Engineer: The target is a bacterial glycine cleavage system transcriptional repressor: MSTFLVLTVIADDKPGIVEQLSAVIAEQGGNWLESRMSHMAGKFAGILRVSIDEEKSNTLVSALASLSSSGIVVNAEHSKDAGDTVSSKDLTLNLVGNDRPGIVREVSQTLAKLGVNVLELTTNCESAAMSADPLFRTVAHLRVPQDFESDELTDALEAISNDLMVEINLD

The starting minibinder is: GPYRLYRVELLYRVAGRDRSVTFEVEARIPAKAEKKAKAFFIVHYIQDVDINEGLFVFPDGSRFRISEARIVRLN

Folding the sequences together gives this model.
């Protein structure tokens, strides 16, 4: 009987992190399914899902823990397979505005109030070459009920401030 | 109100030449159509923007302001 593990990974960025991870997973009979991983500020970090025979899962977790000797920290949690399809749809949110303290909190509060599930969130604060004010950019992948009105989200986000430029697309 | 289809043309001048971009968007009113078109333009085509000054920068470094938006309801 197979089980699923969700792993988080963090290390100082260096060549070979993915190779070492994939080698340990393969050696223990696991199957690397999906992942999201990135370099950020000198670190490499991310999340991945692995399937493995249930009886082998503890040995895999132990082998992954030993990667700490190479500077790769792995945490593991058991998870279930993806559930049955619920009537839902995915949206992509793009948001650009002037950066200011609390903007991430205000955006995230708006998403939570509307019951929007955030699948992935990317944020950047950028200095513009010709502007005194830095920009805040967000790309979010969202899951909402099938009958969700995307302009309800647009309107709520724009109500945060007049300088927010909001684009939402159905995936 | 019901959604309508709009054609939004954003006019600008860069390097001494008049240019435009055109988008078709669904919105309930023309003002919302213009904002959707500008948001799409910024997100997909613009490297940098000063929102307060209305200044835009393309990936090639060229700088411009939008001088006019022309909005036509298509349905």
């Amino acid at each position: 009987m197979s089980t699923f593990l969700v792993l988080t990974v963090i290390a100082d960025d260096k060549p070979g992190i993915v190779e070492q991870l994939s080698a340990v997973i393969a050696e223990q009979g696991g199957n690397w399914l999906e992942s999201r991983m990135s370099h950020m500020a000198g670190k490499f970090a991310g999340i991945l899902r692995v399937s493995i025979d249930e009886e082998k899962s503890n040995t895999l977790v132990s082998a992954l823990a030993s990667l700490s000797s190479s500077g790769i920290v792995v945490n593991a949690e058991h998870s279930k397979d993806a559930g049955d399809t619920v009537s839902s749809k995915d949206l992509t949110l793009n948001l650009v505005g002037n950066d200011r303290p609390g903007i991430v909190r205000e955006v995230s509060q708006t998403l939570a109030k509307l019951g929007v599930n955030v699948l992935e969130l990317t944020t950047n604060c950028e200095s513009a070459a010709m502007s005194a004010d830095p920009l805040f950019r967000t790309v979010a992948h969202l899951r909402v009920p099938q009958d969700f009105e995307s302009d309800e989200l647009t309107d709520a986000l724009e109500a945060i401030s007049n300088d927010l430029m909001v684009e939402i697309n159905l995936d | 109100g019901p959604y309508r289809l709009y054609r939004v043309e954003l006019l600008y001048r860069v390097a001494g030449r008049d240019r435009s971009v055109t988008f078709e968007v669904e919105a309930r009113i023309p003002a919302k159509a213009e904002k959707k078109a500008k948001a799409f333009f910024i997100v997909h085509y613009i490297q940098d923007v000063d929102i307060n000054e209305g200044l835009f920068v393309f990936p090639d470094g060229s700088r411009f302001r939008i001088s006019e938006a022309r909005i036509v309801r298509l349905n």

Where do they meet?

Analyst: The structures and binding effects here are all computed, with no measurement behind them. Residues numbered up to 75 are the binder's, and higher ones the target's. The binder's first helix lies against the target's strand residues M165 and E167, while K32 and K36 reach an acidic helical patch of D151, D155 and E158. Binder residues 47 to 52 contact the target's sheet and its loop around M130, a methionine that L55 and V57 also touch.

Engineer: Call the best design so far the parent. What does E26->R/V57->A do?

Analyst: Predicted affinity is higher, and this becomes the parent. On strand 2, E26 has no steady target contact, whereas arginine forms salt bridges with E149 and D151. On strand 4, alanine keeps valine's contact with M130. A positive charge plausibly suits the acidic patch, but the trial cannot separate the edits.

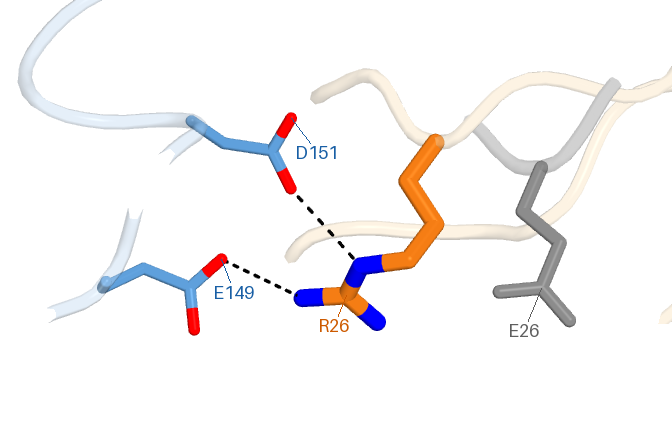
E26->R beside E149 and D151, with the old side chain gray, the new one orange and target residues blue. Each close-up shows one of several predicted models, with close polar atoms joined by dashes; a bond that most other predictions lack is treated as absent in the text.

Engineer: What about A39->V/A57->R?

Analyst: That variant is predicted to bind far worse, so the parent stays. In the helix, valine adds E167 to alanine's contacts with M165 and V166, and R57 still touches M130. Either larger side chain might fit poorly, but neither can be blamed alone.

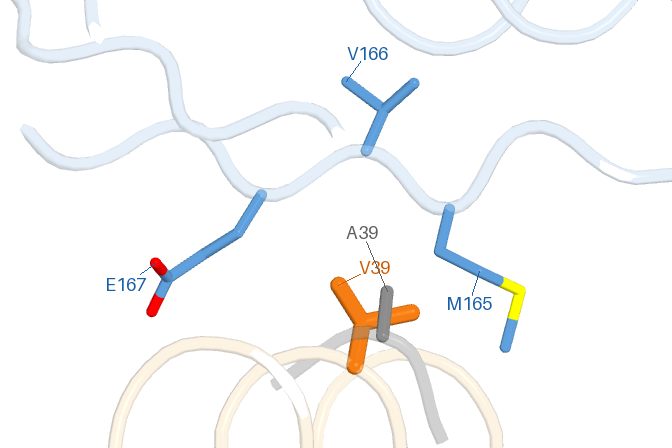
A39->V with the target's M165, V166 and E167.

Engineer: And A57->S alone?

Analyst: Predicted binding is reduced, and alanine stays. Both side chains touch M130, so the likely difference is chemical: a polar hydroxyl may be a poorer neighbor for the greasy methionine.

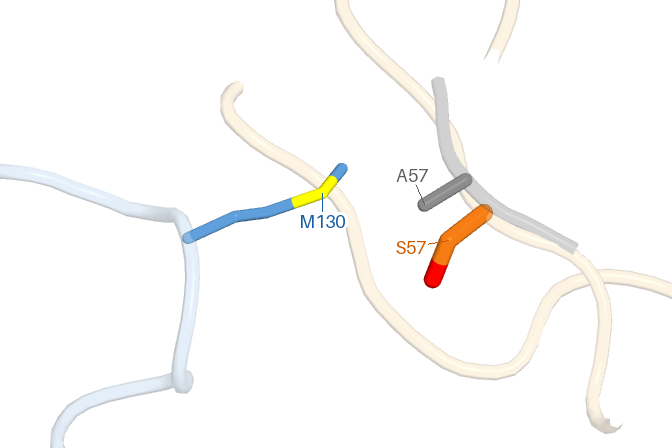
A57->S beside the target's M130.

Engineer: How does K36->S fare in the helix?

Analyst: It is predicted to bind better and is carried forward. Lysine's salt bridge to D151 and contact with T154 give way to a hydrogen bond with the V166 backbone and contact with E167. Elsewhere, K38 meets M165, V43 meets V96 and H44 bonds to N94, although R26 loses its salt bridges. The helix may sit more favorably against the target's sheet.

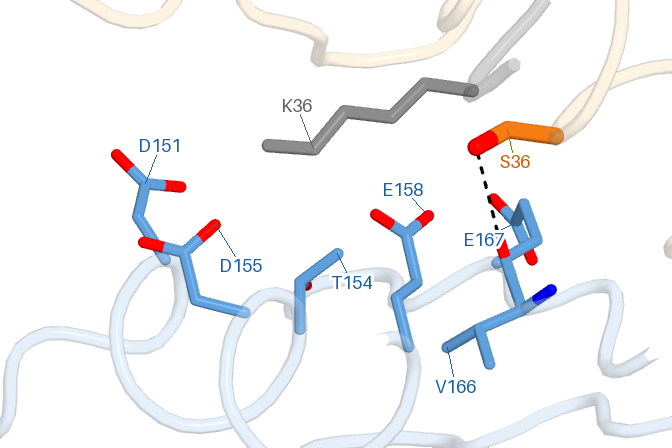
K36->S among the target's D151, T154, D155, E158, V166 and E167.

Engineer: What happens with D50->E, on strand 3?

Analyst: Predicted affinity is much lower, so the edit is dropped. Aspartate rests against M130 and S131 in the target's loop. Glutamate has the same charge and one more carbon, yet the variant cannot be placed reliably on the target. Negative charge alone seems insufficient here.

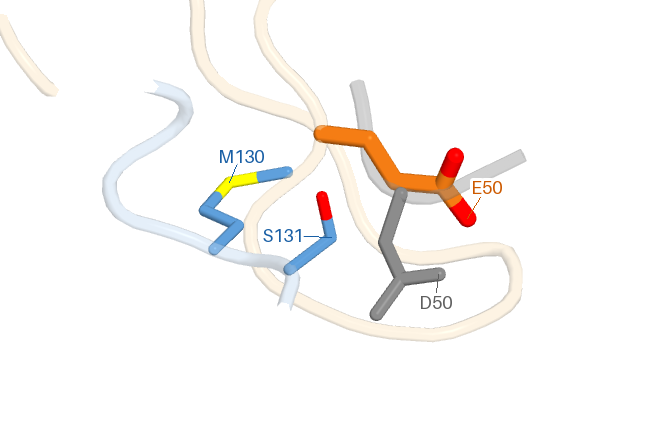
D50->E laid onto the parent's pose, near the target's M130 and S131.

Engineer: And H44->F, in the helix?

Analyst: Predicted binding is sharply reduced, and histidine stays. It hydrogen-bonds to N94, which a phenylalanine side chain cannot do. Losing polarity may matter, but the variant's binding arrangement is too uncertain to confirm that.

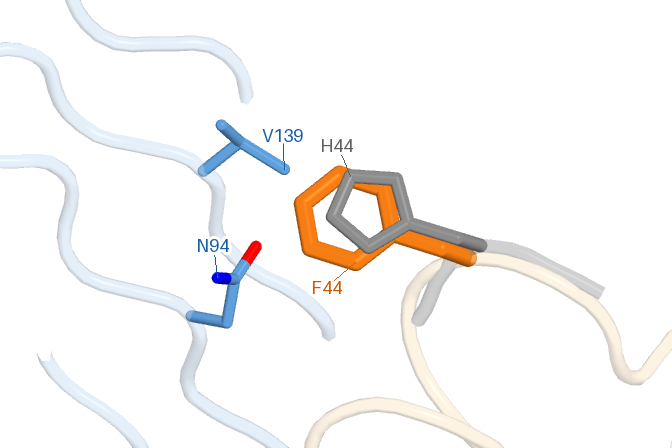
H44->F laid onto the parent's pose, near the target's N94 and V139.

Engineer: What does D50->Y give?

Analyst: Predicted binding is essentially unchanged, so the parent keeps aspartate. Tyrosine holds on to S131 and trades M130 for A132, while nearby D48 loses its contacts with M130. The position can apparently accommodate a large, uncharged ring.

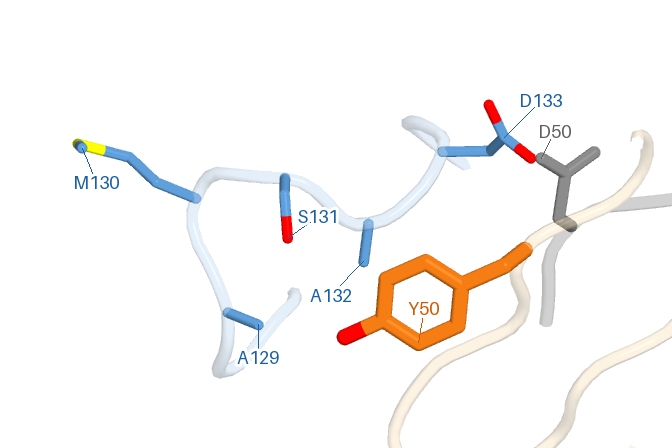
D50->Y along the target's loop from A129 to D133.

Engineer: How about L55->Y, on strand 4?

Analyst: Predicted affinity is lower, and leucine is retained. Both residues lie against M130. An aliphatic side chain may fit the methionine better than a rigid ring, though the contacts themselves do not explain the loss.

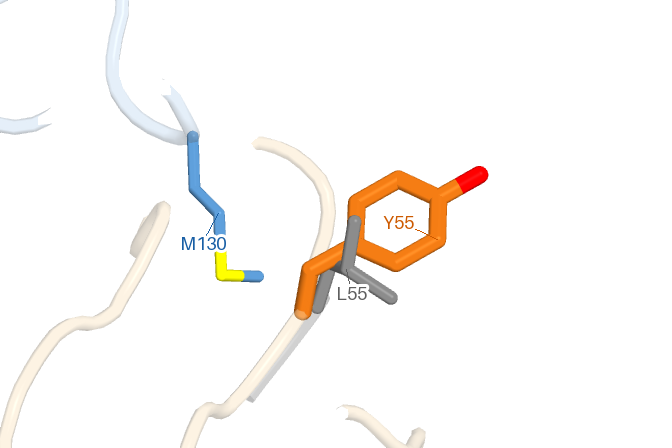
L55->Y beside the target's M130.

Engineer: What is the effect of Y3->F, near the binder's amino terminus?

Analyst: It is predicted to bind about equally well, and the parent stands. Tyrosine touches D151 and hydrogen-bonds to its backbone and to D155. Phenylalanine gives up those bonds but lies against D151, T154 and D155, suggesting that the hydroxyl is dispensable when the ring remains.

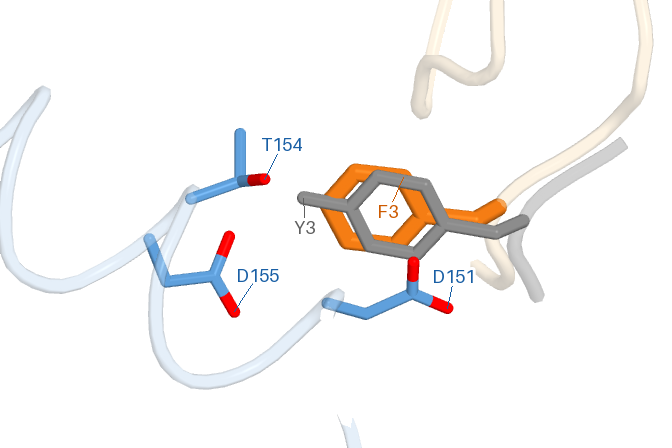
Y3->F with the target's D151, T154 and D155.

Engineer: And F56->W, on strand 4?

Analyst: The variant is predicted to bind worse and is set aside. Either ring only grazes M130, and no other contact changes, so the interface offers no clear explanation.

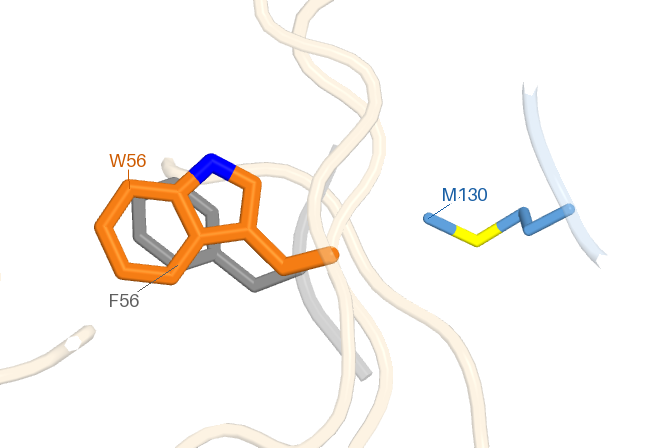
F56->W near the target's M130.

Engineer: What comes of D48->I, on strand 3?

Analyst: Predicted affinity is far lower, so aspartate stays. It touches A128 and M130 and hydrogen-bonds to the backbone of A129 and M130. Isoleucine instead contacts V96 and L135, bonding to A129 only through its own backbone. The binder shifts, and K35 and S36 lose their bonds to the backbone of L164 and V166. Aspartate's polar grip on the loop probably helps position the whole binder.

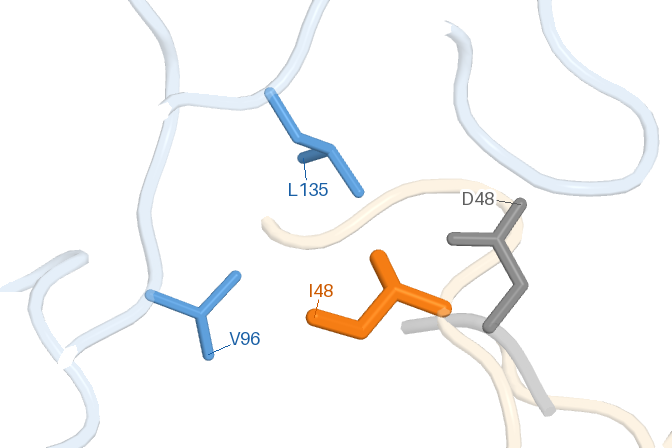
D48->I near the target's V96 and L135, with the old binder laid onto the new pose.

Engineer: How does D50->M compare?

Analyst: It is predicted to bind much worse and is not kept. No dependable complex emerges, so what replaces aspartate's contacts with M130 and S131 is unknown. Since tyrosine is tolerated, neither size nor charge alone explains this position. Methionine and glutamate are both long and flexible, which might be the liability.

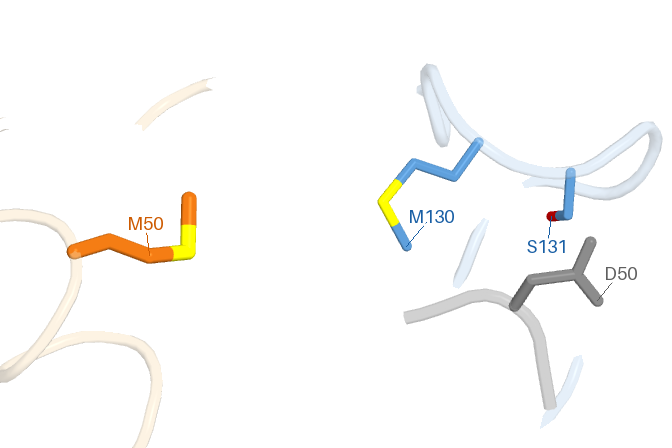
D50->M laid onto the parent's pose, beside the target's M130 and S131.

Engineer: What about Y3->L/F56->V?

Analyst: Predicted binding is greatly reduced, leaving the parent in place. Y3 engages D151 and D155 and F56 brushes M130, but the variant has no trustworthy placement to compare. Each edit removes an aromatic ring, which could cost target contact or support for the binder's fold. Their shares cannot be told apart.

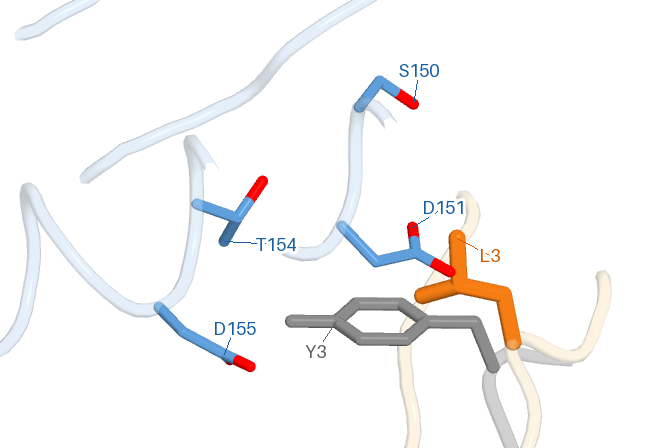
Y3->L laid onto the parent's pose, near the target's S150, D151, T154 and D155.

Engineer: What does S36->R do in the helix?

Analyst: Predicted binding is improved, making this the parent. Serine's contacts with V166 and E167 are replaced by salt bridges to D155 and E158 and packing against T154 and E158. R26 regains its bridge to D151, while H44 exchanges N94 for E167. Because lysine ranks below serine here, charge alone is an unlikely cause. Arginine's reach and broad charged group may suit this pair of acids.

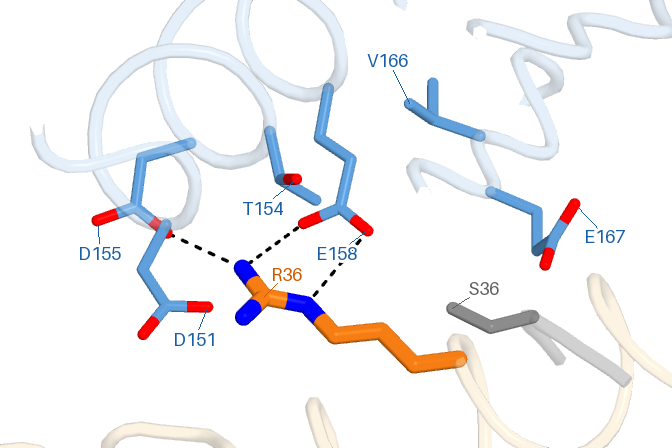
S36->R among the target's D151, T154, D155, E158, V166 and E167.

Engineer: And H44->E?

Analyst: Predicted affinity is about the same, and the parent keeps histidine. Its hydrogen bond to E167 gives way to a close approach of like charges, while V43 gains contact with E167. The contacts do not clearly explain why that repulsion is tolerated. Polarity may matter more than a particular bond, although the phenylalanine result comes from a different parent.

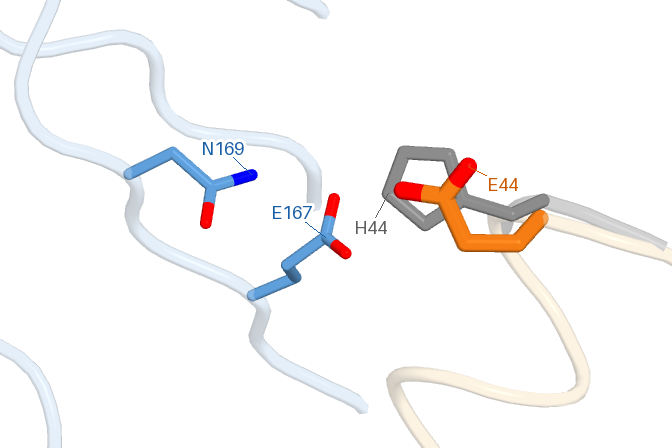
H44->E with the target's E167 and N169.

Engineer: Which design ranks highest overall?

Analyst: The one carrying E26->R/K36->R/V57->A, which is predicted to bind far better than the start and has a confidently modelled interface: GPYRLYRVELLYRVAGRDRSVTFEVRARIPAKAEKRAKAFFIVHYIQDVDINEGLFAFPDGSRFRISEARIVRLN

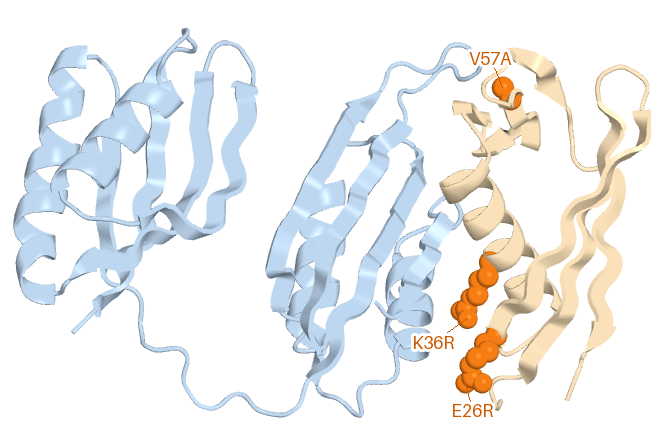
The whole final complex, with the target pale blue, the binder pale orange and side chains that differ from the start as orange spheres.

Engineer: So what does this target want from a binder?

Analyst: The predictions favor arginine facing the acidic patch of D151, D155 and E158, clearly at position 36 and probably at 26, whose edit is never isolated. R28 and K32 add salt bridges there, and either tyrosine or phenylalanine serves at position 3. Against the target's sheet, the model places hydrophobic A39, F40, I42, V43, V49 and I51, mostly unvaried here, and position 44 appears to prefer a polar residue. Around the M130 loop, the predictions favor aspartate at 48, aspartate or tyrosine at 50, leucine at 55, phenylalanine at 56 and alanine at 57.

They argue against phenylalanine at 44, isoleucine at 48, glutamate or methionine at 50, bulkier rings at 55 and 56, and serine at 57. They also disfavor enlarging 39 and 57 together, or removing the rings at both 3 and 56.